# A Nanobody on the Strand Face of an Archaeal DUF2283 Protein

The most distinctive residue of this site is an arginine. It stands in a loop at the edge of a strand face that is otherwise largely hydrophobic and hydroxyl-bearing, so a binder has to satisfy a positive charge and greasy surface side by side. The target is a DUF2283 domain-containing protein from Archaea, and the binder is a nanobody.

Target sequence: MEATVENVDKLDVAYDKQRDVLYISFGEPREADESKLTENDIVVRYRHGKVVGLTIISFSKRLPPEH

Starting parent sequence: EVQLLESGGGLVQAGDSLRLSCAASGRSVSSFGMGWFRQAPGKEREFVAAISRRGGRTYYADSVKGRFTISRDNAKNTVYLQMNSLKPEDTAIYYCAALEDDDDTLLFAAQFYDYWGQGTQVTVSS

Predicted starting complex, target first:
Amino acid sequence: MEATVENVDKLDVAYDKQRDVLYISFGEPREADESKLTENDIVVRYRHGKVVGLTIISFSKRLPPEH
Amino acid sequence: EVQLLESGGGLVQAGDSLRLSCAASGRSVSSFGMGWFRQAPGKEREFVAAISRRGGRTYYADSVKGRFTISRDNAKNTVYLQMNSLKPEDTAIYYCAALEDDDDTLLFAAQFYDYWGQGTQVTVSS
């Protein structure tokens, strides 16, 4: 699966504590026109064929508990 | 509060088609993003297909893409899953679920869905 990413030098991050979901946007948040789930439970958000963000499900469970 | 009732499951042969229905009562299906999940014996419930709350955007697991189609009929308050070219690996209990949220990325994970149907069995023989 091939994806094009822009604005990697400017990240917008928002955490939804209630759902334990981390939203990462490359540049300003933009509305996605397509989304795909990866096998590691990260949703890739696309607009016009380019990656515009990631939705990381169960974010807190990915953090090392002792680090 | 919404209640979901699946129907249309059954025993079919590989290559056959089947249409599942998810009839909603209590609230309109237009108030929700709607999803179909399936669970085979001894396996975790897996994402099959979803349709967004707004805009009619559809999403599919790679294993069903091109064969299954999700749709919504607001007048009948029903969501459908058209399953074509069925394979033995499609054998599972199929569940309809509803999520009251506009974030389509949540549609992929069963843990975010608020309401669930009872399931309908689909069995595909070779």
């Amino acid at each position: 699966m091939e994806a094009t990413v822009e604005n990697v030098d400017k990240l917008d991050v928002a955490y939804d504590k209630q759902r334990d979901v981390l939203y990462i946007s490359f540049g300003e948040p933009r509305e996605a026109d397509e989304s795909k789930l990866t096998e590691n439970d990260i949703v890739v958000r696309y607009r016009h064929g380019k990656v515009v963000g990631l939705t990381i499900i169960s974010f807190s469970k990915r953090l090392p508990p002792e680090h | 509060e919404v209640q979901l009732l699946e129907s249309g499951g059954g025993l079919v042969q590989a290559g056959d088609s089947l249409r599942l229905s998810c009839a909603a009562s209590g609230r309109s299906v237009s108030s929700f993003g709607m999803g179909w999940f399936r669970q085979a014996p001894g396996k975790e419930r897996e994402f099959v297909a979803a349709i967004s709350r707004r805009g009619g955007r559809t999403y599919y697991a790679d294993s069903v893409k091109g064969r299954f189609t999700i749709s919504r009929d607001n007048a009948k308050n029903t969501v459908y899953l058209q399953m074509n070219s069925l394979k033995p690996e499609d054998t599972a209990i199929y569940y309809c679920a509803a999520l009251e949220d506009d974030d389509d990325t949540l549609l992929f994970a069963a843990q975010f869905y608020d309401y669930w149907g009872q399931g309908t069995q689909v069995t595909v023989s070779s």

Numbering runs sequentially along each chain and follows no antibody scheme. That arginine is the target's Arg19. In the starting model, the binder's CDR3 does most of the work: Asp101 forms a salt bridge with Arg19, Leu106 and Phe112 pack against it, Asp103 meets Tyr23, Thr105 reaches Thr55, and Phe108 covers Ser35, Leu37 and Val43. From CDR2, Tyr59 rests on Ser35.

Structures and outcomes here are all computed: each statement about binding is a prediction drawn from a modeled interface, not a measurement. "The parent sequence" means the best design so far, and a variant replaces it only when predicted to bind better.

## Around Arg19

The first variant carries p.Leu106Ile, and its predicted effect is to reduce binding. The parent sequence stays. Leu106 packs on the target's Arg19, but the model finds no reliable placement for the isoleucine. Both side chains are hydrophobic and equal in size, so the difference in shape may be what matters.

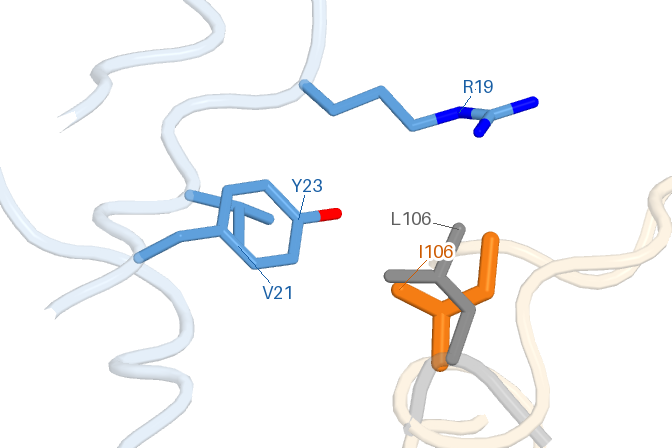
Close-up of p.Leu106Ile near the target's Arg19, Val21 and Tyr23, with the old side chain gray, the new one orange and the target blue. Each close-up shows one of several predicted models, with close polar atoms joined by dashes; only those that persist from model to model count as bonds in the text.

The next variant combines p.Ala109Ile and p.Phe112Tyr; the computed verdict is an impaired binder, and neither change is kept. In the parent sequence Ala109 only grazes the target's Ile57, while Phe112 packs on Arg19, Val21 and Ile57. Neither new side chain is placed with confidence. Added bulk at 109 or a polar hydroxyl at 112 could be at fault, and this pair cannot say which.

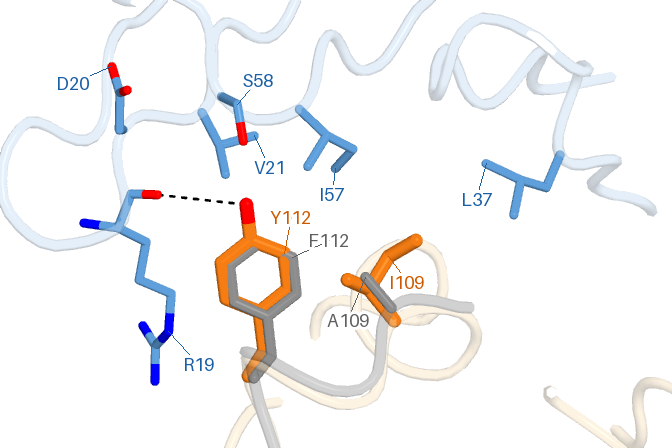
Close-up of p.Ala109Ile and p.Phe112Tyr with the target's Arg19, Asp20, Val21, Leu37, Ile57 and Ser58.

Introduced together, p.Asp101Glu and p.Gln111Ile give a predicted affinity that is compromised, so the parent sequence stands. Asp101 holds the salt bridge to the target's Arg19, and Gln111 makes only slight contact with Ile57 and Ser58. The modeled positions of both replacements are uncertain. Glutamate keeps the charge but is longer, which may not suit this spot.

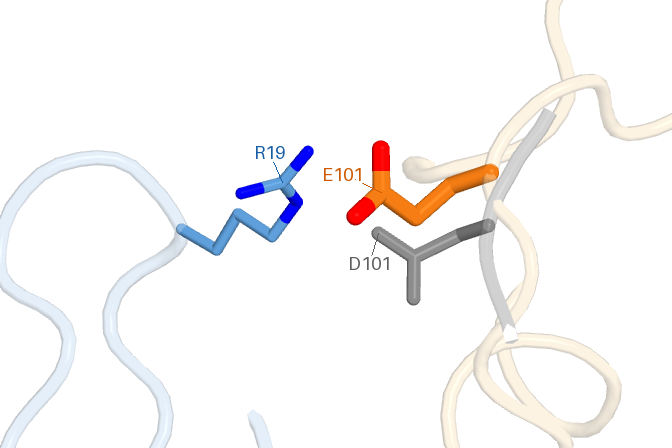
Close-up of p.Asp101Glu from the paired variant, with the target's Arg19.

With p.Asp101Glu alone, the binder's predicted hold on the target is again looser, and the change is dropped. Glutamate is therefore enough by itself to lower the prediction, though its contact with Arg19 cannot be read reliably. The effect of p.Gln111Ile remains unknown.

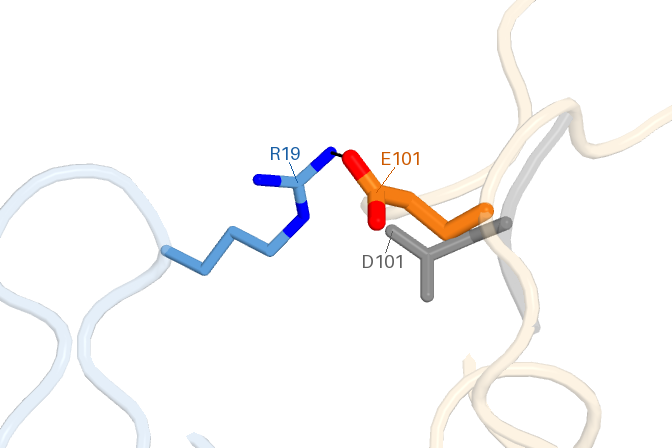
Close-up of p.Asp101Glu as a single change, with the target's Arg19.

A variant with p.Leu106Ile and p.Phe108Leu is predicted to reduce binding, leaving the parent sequence in place. Leu106 loses its dependable packing on Arg19, and Phe108 its packing on the target's Ser35, Leu37 and Val43. Isoleucine at 106 already lowers the prediction alone; leucine at 108, smaller and not aromatic, may add to the harm, but that is not isolated.

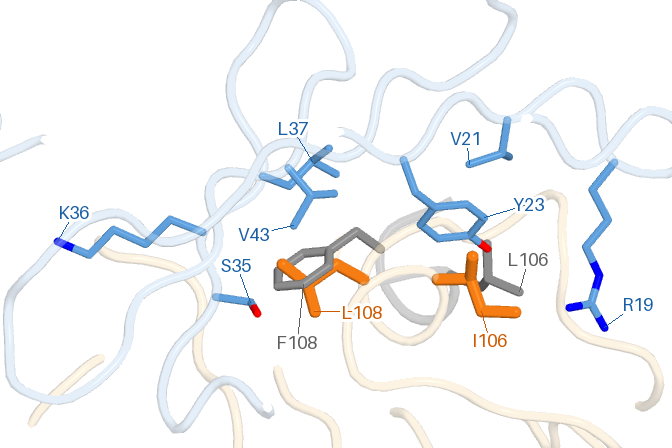
Close-up of p.Leu106Ile and p.Phe108Leu with the target's Arg19, Val21, Tyr23, Ser35, Lys36, Leu37 and Val43.

The pair p.Asp101Ser and p.Thr105Ser yields a much improved binder by prediction, and both changes enter the parent sequence. Ser101 gives up the salt bridge to Arg19 and makes no steady contact with the target. Ser105 keeps what Thr105 had: packing on the target's Val43, Arg45 and Thr55, and a hydrogen bond to Thr55. These contacts do not explain the large gain, nor can it be assigned to either change.

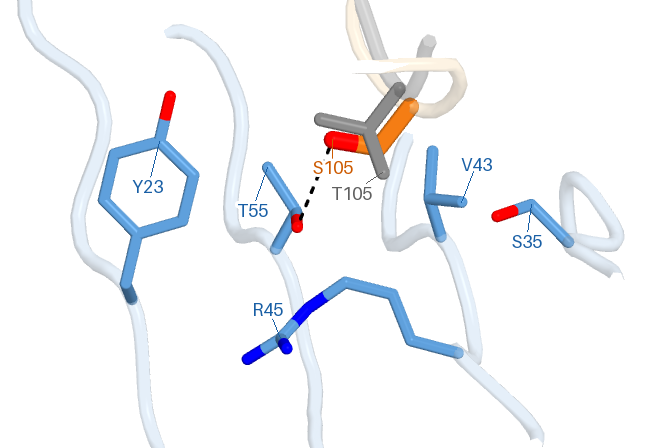
Close-up of p.Thr105Ser with the target's Tyr23, Ser35, Val43, Arg45 and Thr55.

On this new parent sequence, p.Leu106Glu with p.Phe112Tyr gives a predicted affinity that is severely compromised. The parent sequence stays. Leu106 packs on Arg19, and Phe112 on Arg19, Val21 and Ile57; neither replacement has a trustworthy position. Both changes bring polarity to hydrophobic positions, a likely cost even with an arginine nearby, but their shares cannot be separated.

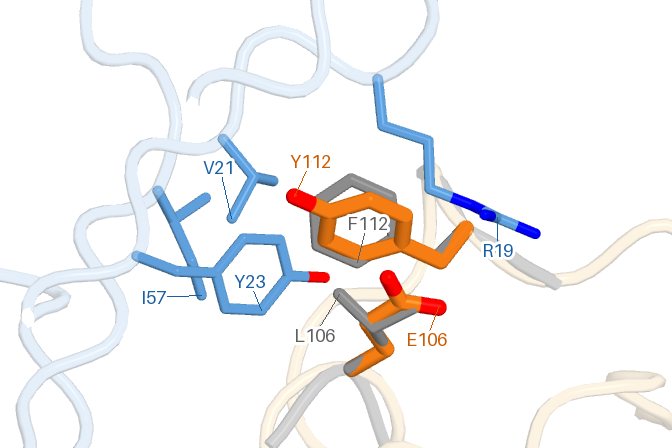
Close-up of p.Leu106Glu and p.Phe112Tyr, laid onto the earlier design's pose, with the target's Arg19, Val21, Tyr23 and Ile57.

## The CDR2 edge

In CDR2, p.Arg57Lys and p.Tyr59Phe together make the predicted hold on the target looser, so neither is carried forward. Arg57 packs on the target's Asp33, whereas Lys57 instead hydrogen-bonds to the backbone of Ala32. Phe59 still packs on Ser35 as Tyr59 does, and the binder's Ala109 now packs on Ile57. The contacts shift rather than vanish, and they do not clearly explain the decline.

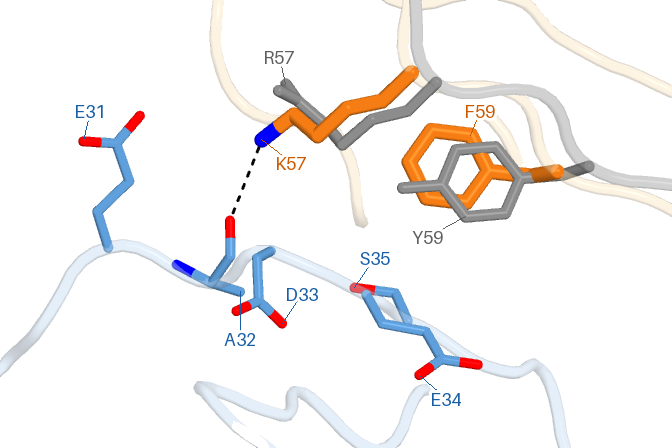
Close-up of p.Arg57Lys and p.Tyr59Phe with the target's Glu31, Ala32, Asp33, Glu34 and Ser35.

The variant with p.Ser31Asp in CDR1 and p.Gly55Arg in CDR2 is predicted to bind less well, and the parent sequence remains. Neither original residue has a steady contact with the target. Asp31 of the binder finds none either, but Arg55 forms a salt bridge with the target's Glu31. Opposite charges do meet here, yet the prediction falls, and the contacts do not say why.

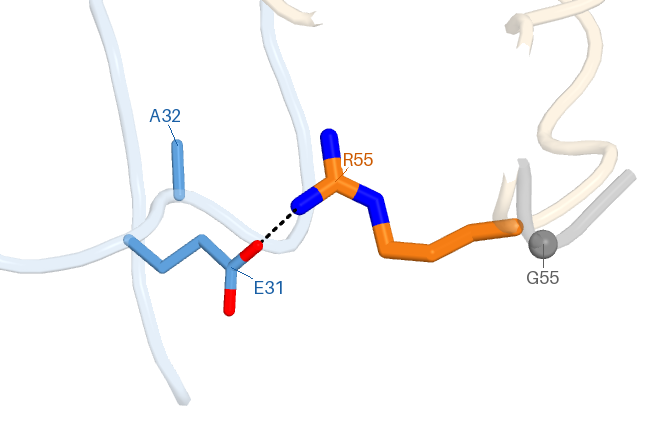
Close-up of p.Gly55Arg with the target's Glu31 and Ala32.

## The hydrophobic strands and Asp41

At the centre of CDR3, p.Phe108Ile alone is predicted to give a badly impaired binder. It is not kept. Phe108 packs on the target's Ser35, Lys36, Leu37 and Val43, while the isoleucine has no dependable placement. Isoleucine is hydrophobic too, but smaller and not aromatic, so it probably covers this patch less well.

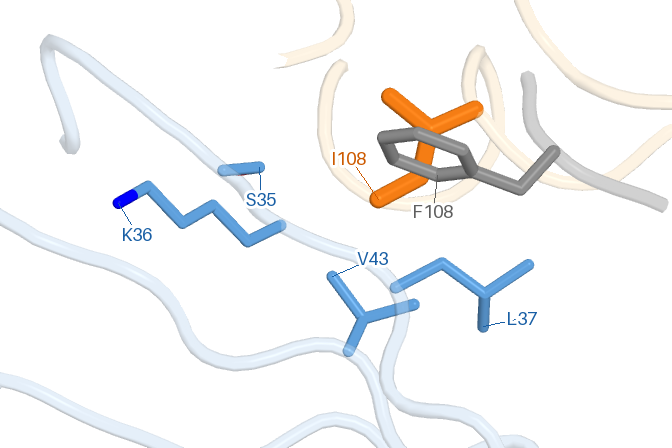
Close-up of p.Phe108Ile with the target's Ser35, Lys36, Leu37 and Val43.

Introduced into the binder, p.Ala109Arg gives a predicted affinity that is improved, and the change joins the parent sequence. Ala109 has little more than a glancing contact with Ile57; Arg109 forms a salt bridge with the target's Asp41. The binder's Gln111 loses a hydrogen bond to Ser58 in exchange. The pairing of opposite charges plausibly outweighs that loss.

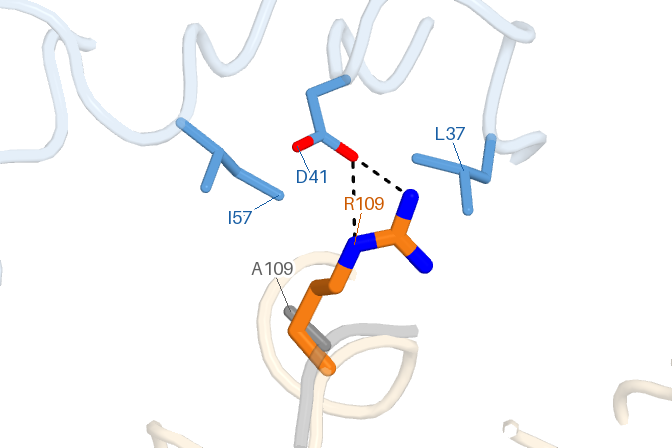
Close-up of p.Ala109Arg with the target's Leu37, Asp41 and Ile57.

Now p.Asp103Glu and p.Phe108Val are made together, and the predicted hold becomes far looser. The parent sequence stays. Asp103 hydrogen-bonds to and packs on the target's Tyr23, and Phe108 packs on Ser35, Leu37 and Val43, but neither replacement is modeled with confidence. Valine's smaller, non-aromatic side chain is a plausible cause, though this variant alone cannot separate it from the glutamate.

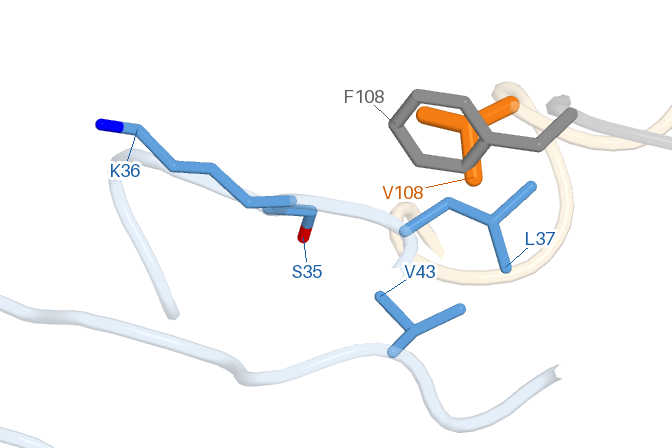
Close-up of p.Phe108Val with the target's Ser35, Lys36, Leu37 and Val43.

The pair p.Tyr59His and p.Arg109Asn is predicted to reduce binding sharply, and both are set aside. His59 makes only marginal contact with Ser35, where Tyr59 packs. Asn109 packs on Ile57 but loses the salt bridge to Asp41, as expected for an uncharged side chain. Gln111 regains its hydrogen bond to Ser58, which does not rescue the prediction. The two changes remain entangled.

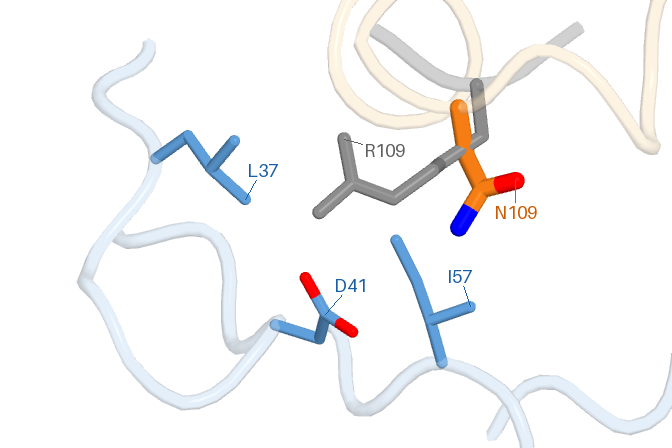
Close-up of p.Arg109Asn with the target's Leu37, Asp41 and Ile57.

For p.Tyr59Leu with p.Phe112Val, the computed verdict is a greatly impaired binder, so the parent sequence holds. Tyr59 packs on Ser35, and Phe112 on Arg19, Val21 and Ile57; the model is unsure of both replacements. Each swaps an aromatic ring for a smaller aliphatic side chain, which may leave surface uncovered, but the pair does not apportion the loss.

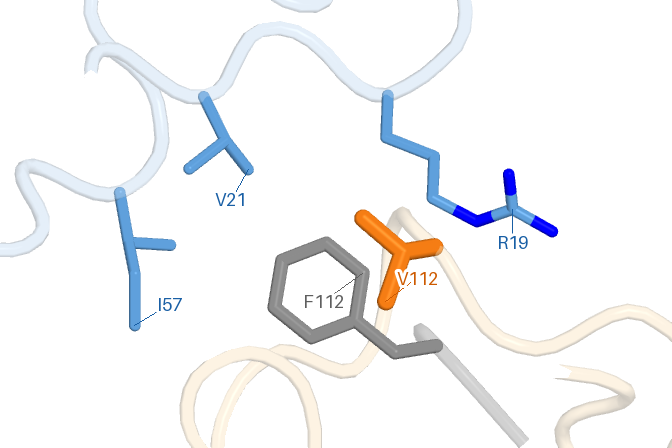
Close-up of p.Phe112Val with the target's Arg19, Val21 and Ile57.

## Tyr23, Thr55 and their neighbors

Alone, p.Asp103Glu gives a predicted affinity that is essentially conserved, and the parent sequence is left as it is. Glu103 still packs on the target's Tyr23 but drops the hydrogen bond. Keeping the negative charge may compensate. The result also suggests that p.Phe108Val accounts for most of the earlier pair's predicted loss.

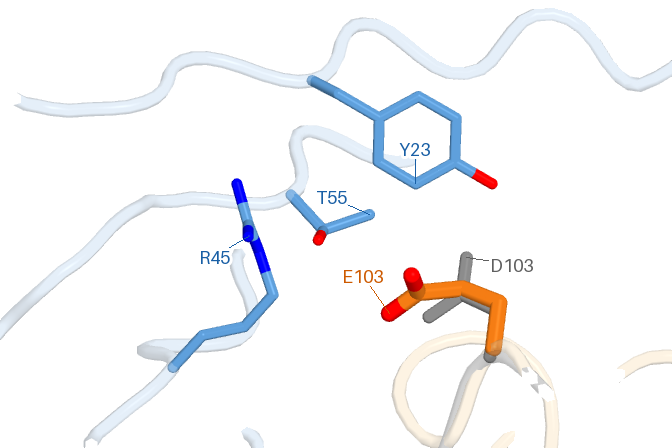
Close-up of p.Asp103Glu with the target's Tyr23, Arg45 and Thr55.

With p.Asp103Asn, the predicted hold on the target is looser, and the change is not kept. Asn103 retains the hydrogen bond to Tyr23 but loses the packing, the reverse of glutamate. Asparagine is close to aspartate in size but uncharged, so the negative charge, the packing or both seem to count for more than the hydrogen bond.

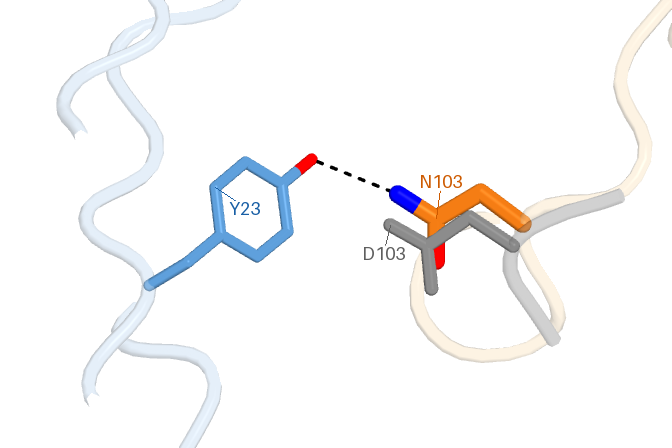
Close-up of p.Asp103Asn with the target's Tyr23.

Next, p.Ser105Asp and p.Arg109Lys together are predicted to reduce binding; the parent sequence stays. Ser105 packs on Val43 and Thr55 and hydrogen-bonds to Thr55. Asp105 does all this and adds a hydrogen bond to Ser35, packing on Arg45 and a salt bridge with Arg45. Lys109 keeps the salt bridge to Asp41, while the binder's Arg57 loses its packing on Asp33. The richer contacts at 105 do not explain the lower prediction.

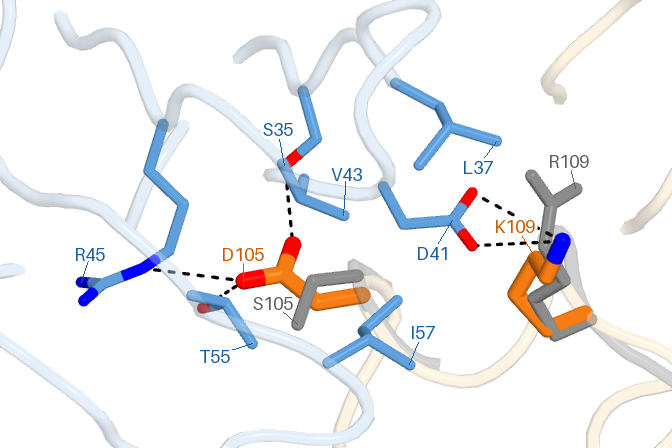
Close-up of p.Ser105Asp and p.Arg109Lys with the target's Ser35, Leu37, Asp41, Val43, Arg45, Thr55 and Ile57.

Two arginines, p.Tyr59Arg and p.Phe112Arg, give what is predicted to be a severely impaired binder, and neither is adopted. The packing of Tyr59 on Ser35 and of Phe112 on Arg19, Val21 and Ile57 has no reliable substitute in the model. At 112, a positive charge beside the target's own Arg19 is probably unfavorable, though the pair leaves each share open.

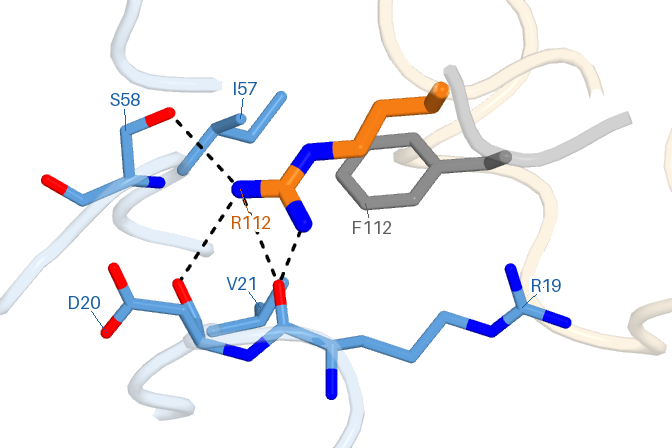
Close-up of p.Phe112Arg with the target's Arg19, Asp20, Val21, Ile57 and Ser58.

Finally, p.Asp103Tyr with p.Ser105Asp yields a predicted affinity that is heavily compromised, and the parent sequence is unchanged. Asp103's contacts with Tyr23 and Ser105's with Val43 and Thr55 are no longer modeled with confidence. Tyrosine removes the negative charge at 103 and adds bulk, either of which may hurt, but the aspartate at 105 is not ruled out.

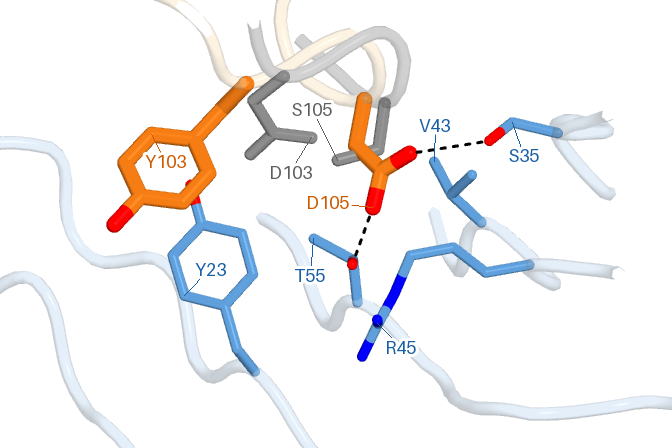
Close-up of p.Asp103Tyr and p.Ser105Asp with the target's Tyr23, Ser35, Val43, Arg45 and Thr55.

The best design overall is therefore the parent sequence carrying p.Asp101Ser, p.Thr105Ser and p.Ala109Arg, predicted to bind far better than the starting one.

Final sequence: EVQLLESGGGLVQAGDSLRLSCAASGRSVSSFGMGWFRQAPGKEREFVAAISRRGGRTYYADSVKGRFTISRDNAKNTVYLQMNSLKPEDTAIYYCAALESDDDSLLFRAQFYDYWGQGTQVTVSS

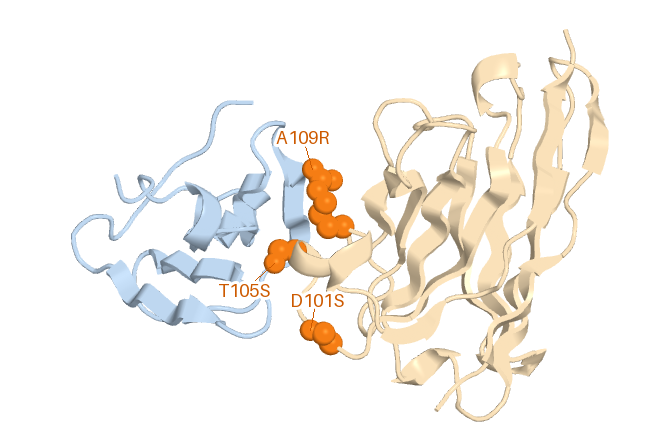
The whole final complex, with the target pale blue, the binder pale orange and the side chains that differ from the start shown as orange spheres.

## What this target wants from a binder

The predictions favor a hydrophobic CDR3 core. Phe108 is the clearest case: isoleucine fails alone, and leucine and valine appear only in losing pairs, so a large aromatic looks best over Ser35, Leu37 and Val43. Leucine is preferred at 106, beside Arg19. Phenylalanine seems to suit 112, although every test there involves a second change. Charge at 106 or 112 is best avoided, with the same reservation.

Around that core, polar residues need matching. Position 103 favors an acidic side chain against Tyr23, with aspartate and glutamate nearly interchangeable. Position 109 favors arginine facing Asp41; lysine keeps the salt bridge, but its own effect is untested. At 105, a small hydroxyl side chain suits Thr55, while aspartate appears only in losing pairs.

Arg19 does not demand a salt bridge: serine at 101 belongs to the best design, whereas glutamate there lowers the prediction. In CDR2, Tyr59 is worth keeping on Ser35 and Arg57 near Asp33, though neither is tested alone. The broader lesson is that an added polar contact, even a salt bridge, does not guarantee a better prediction.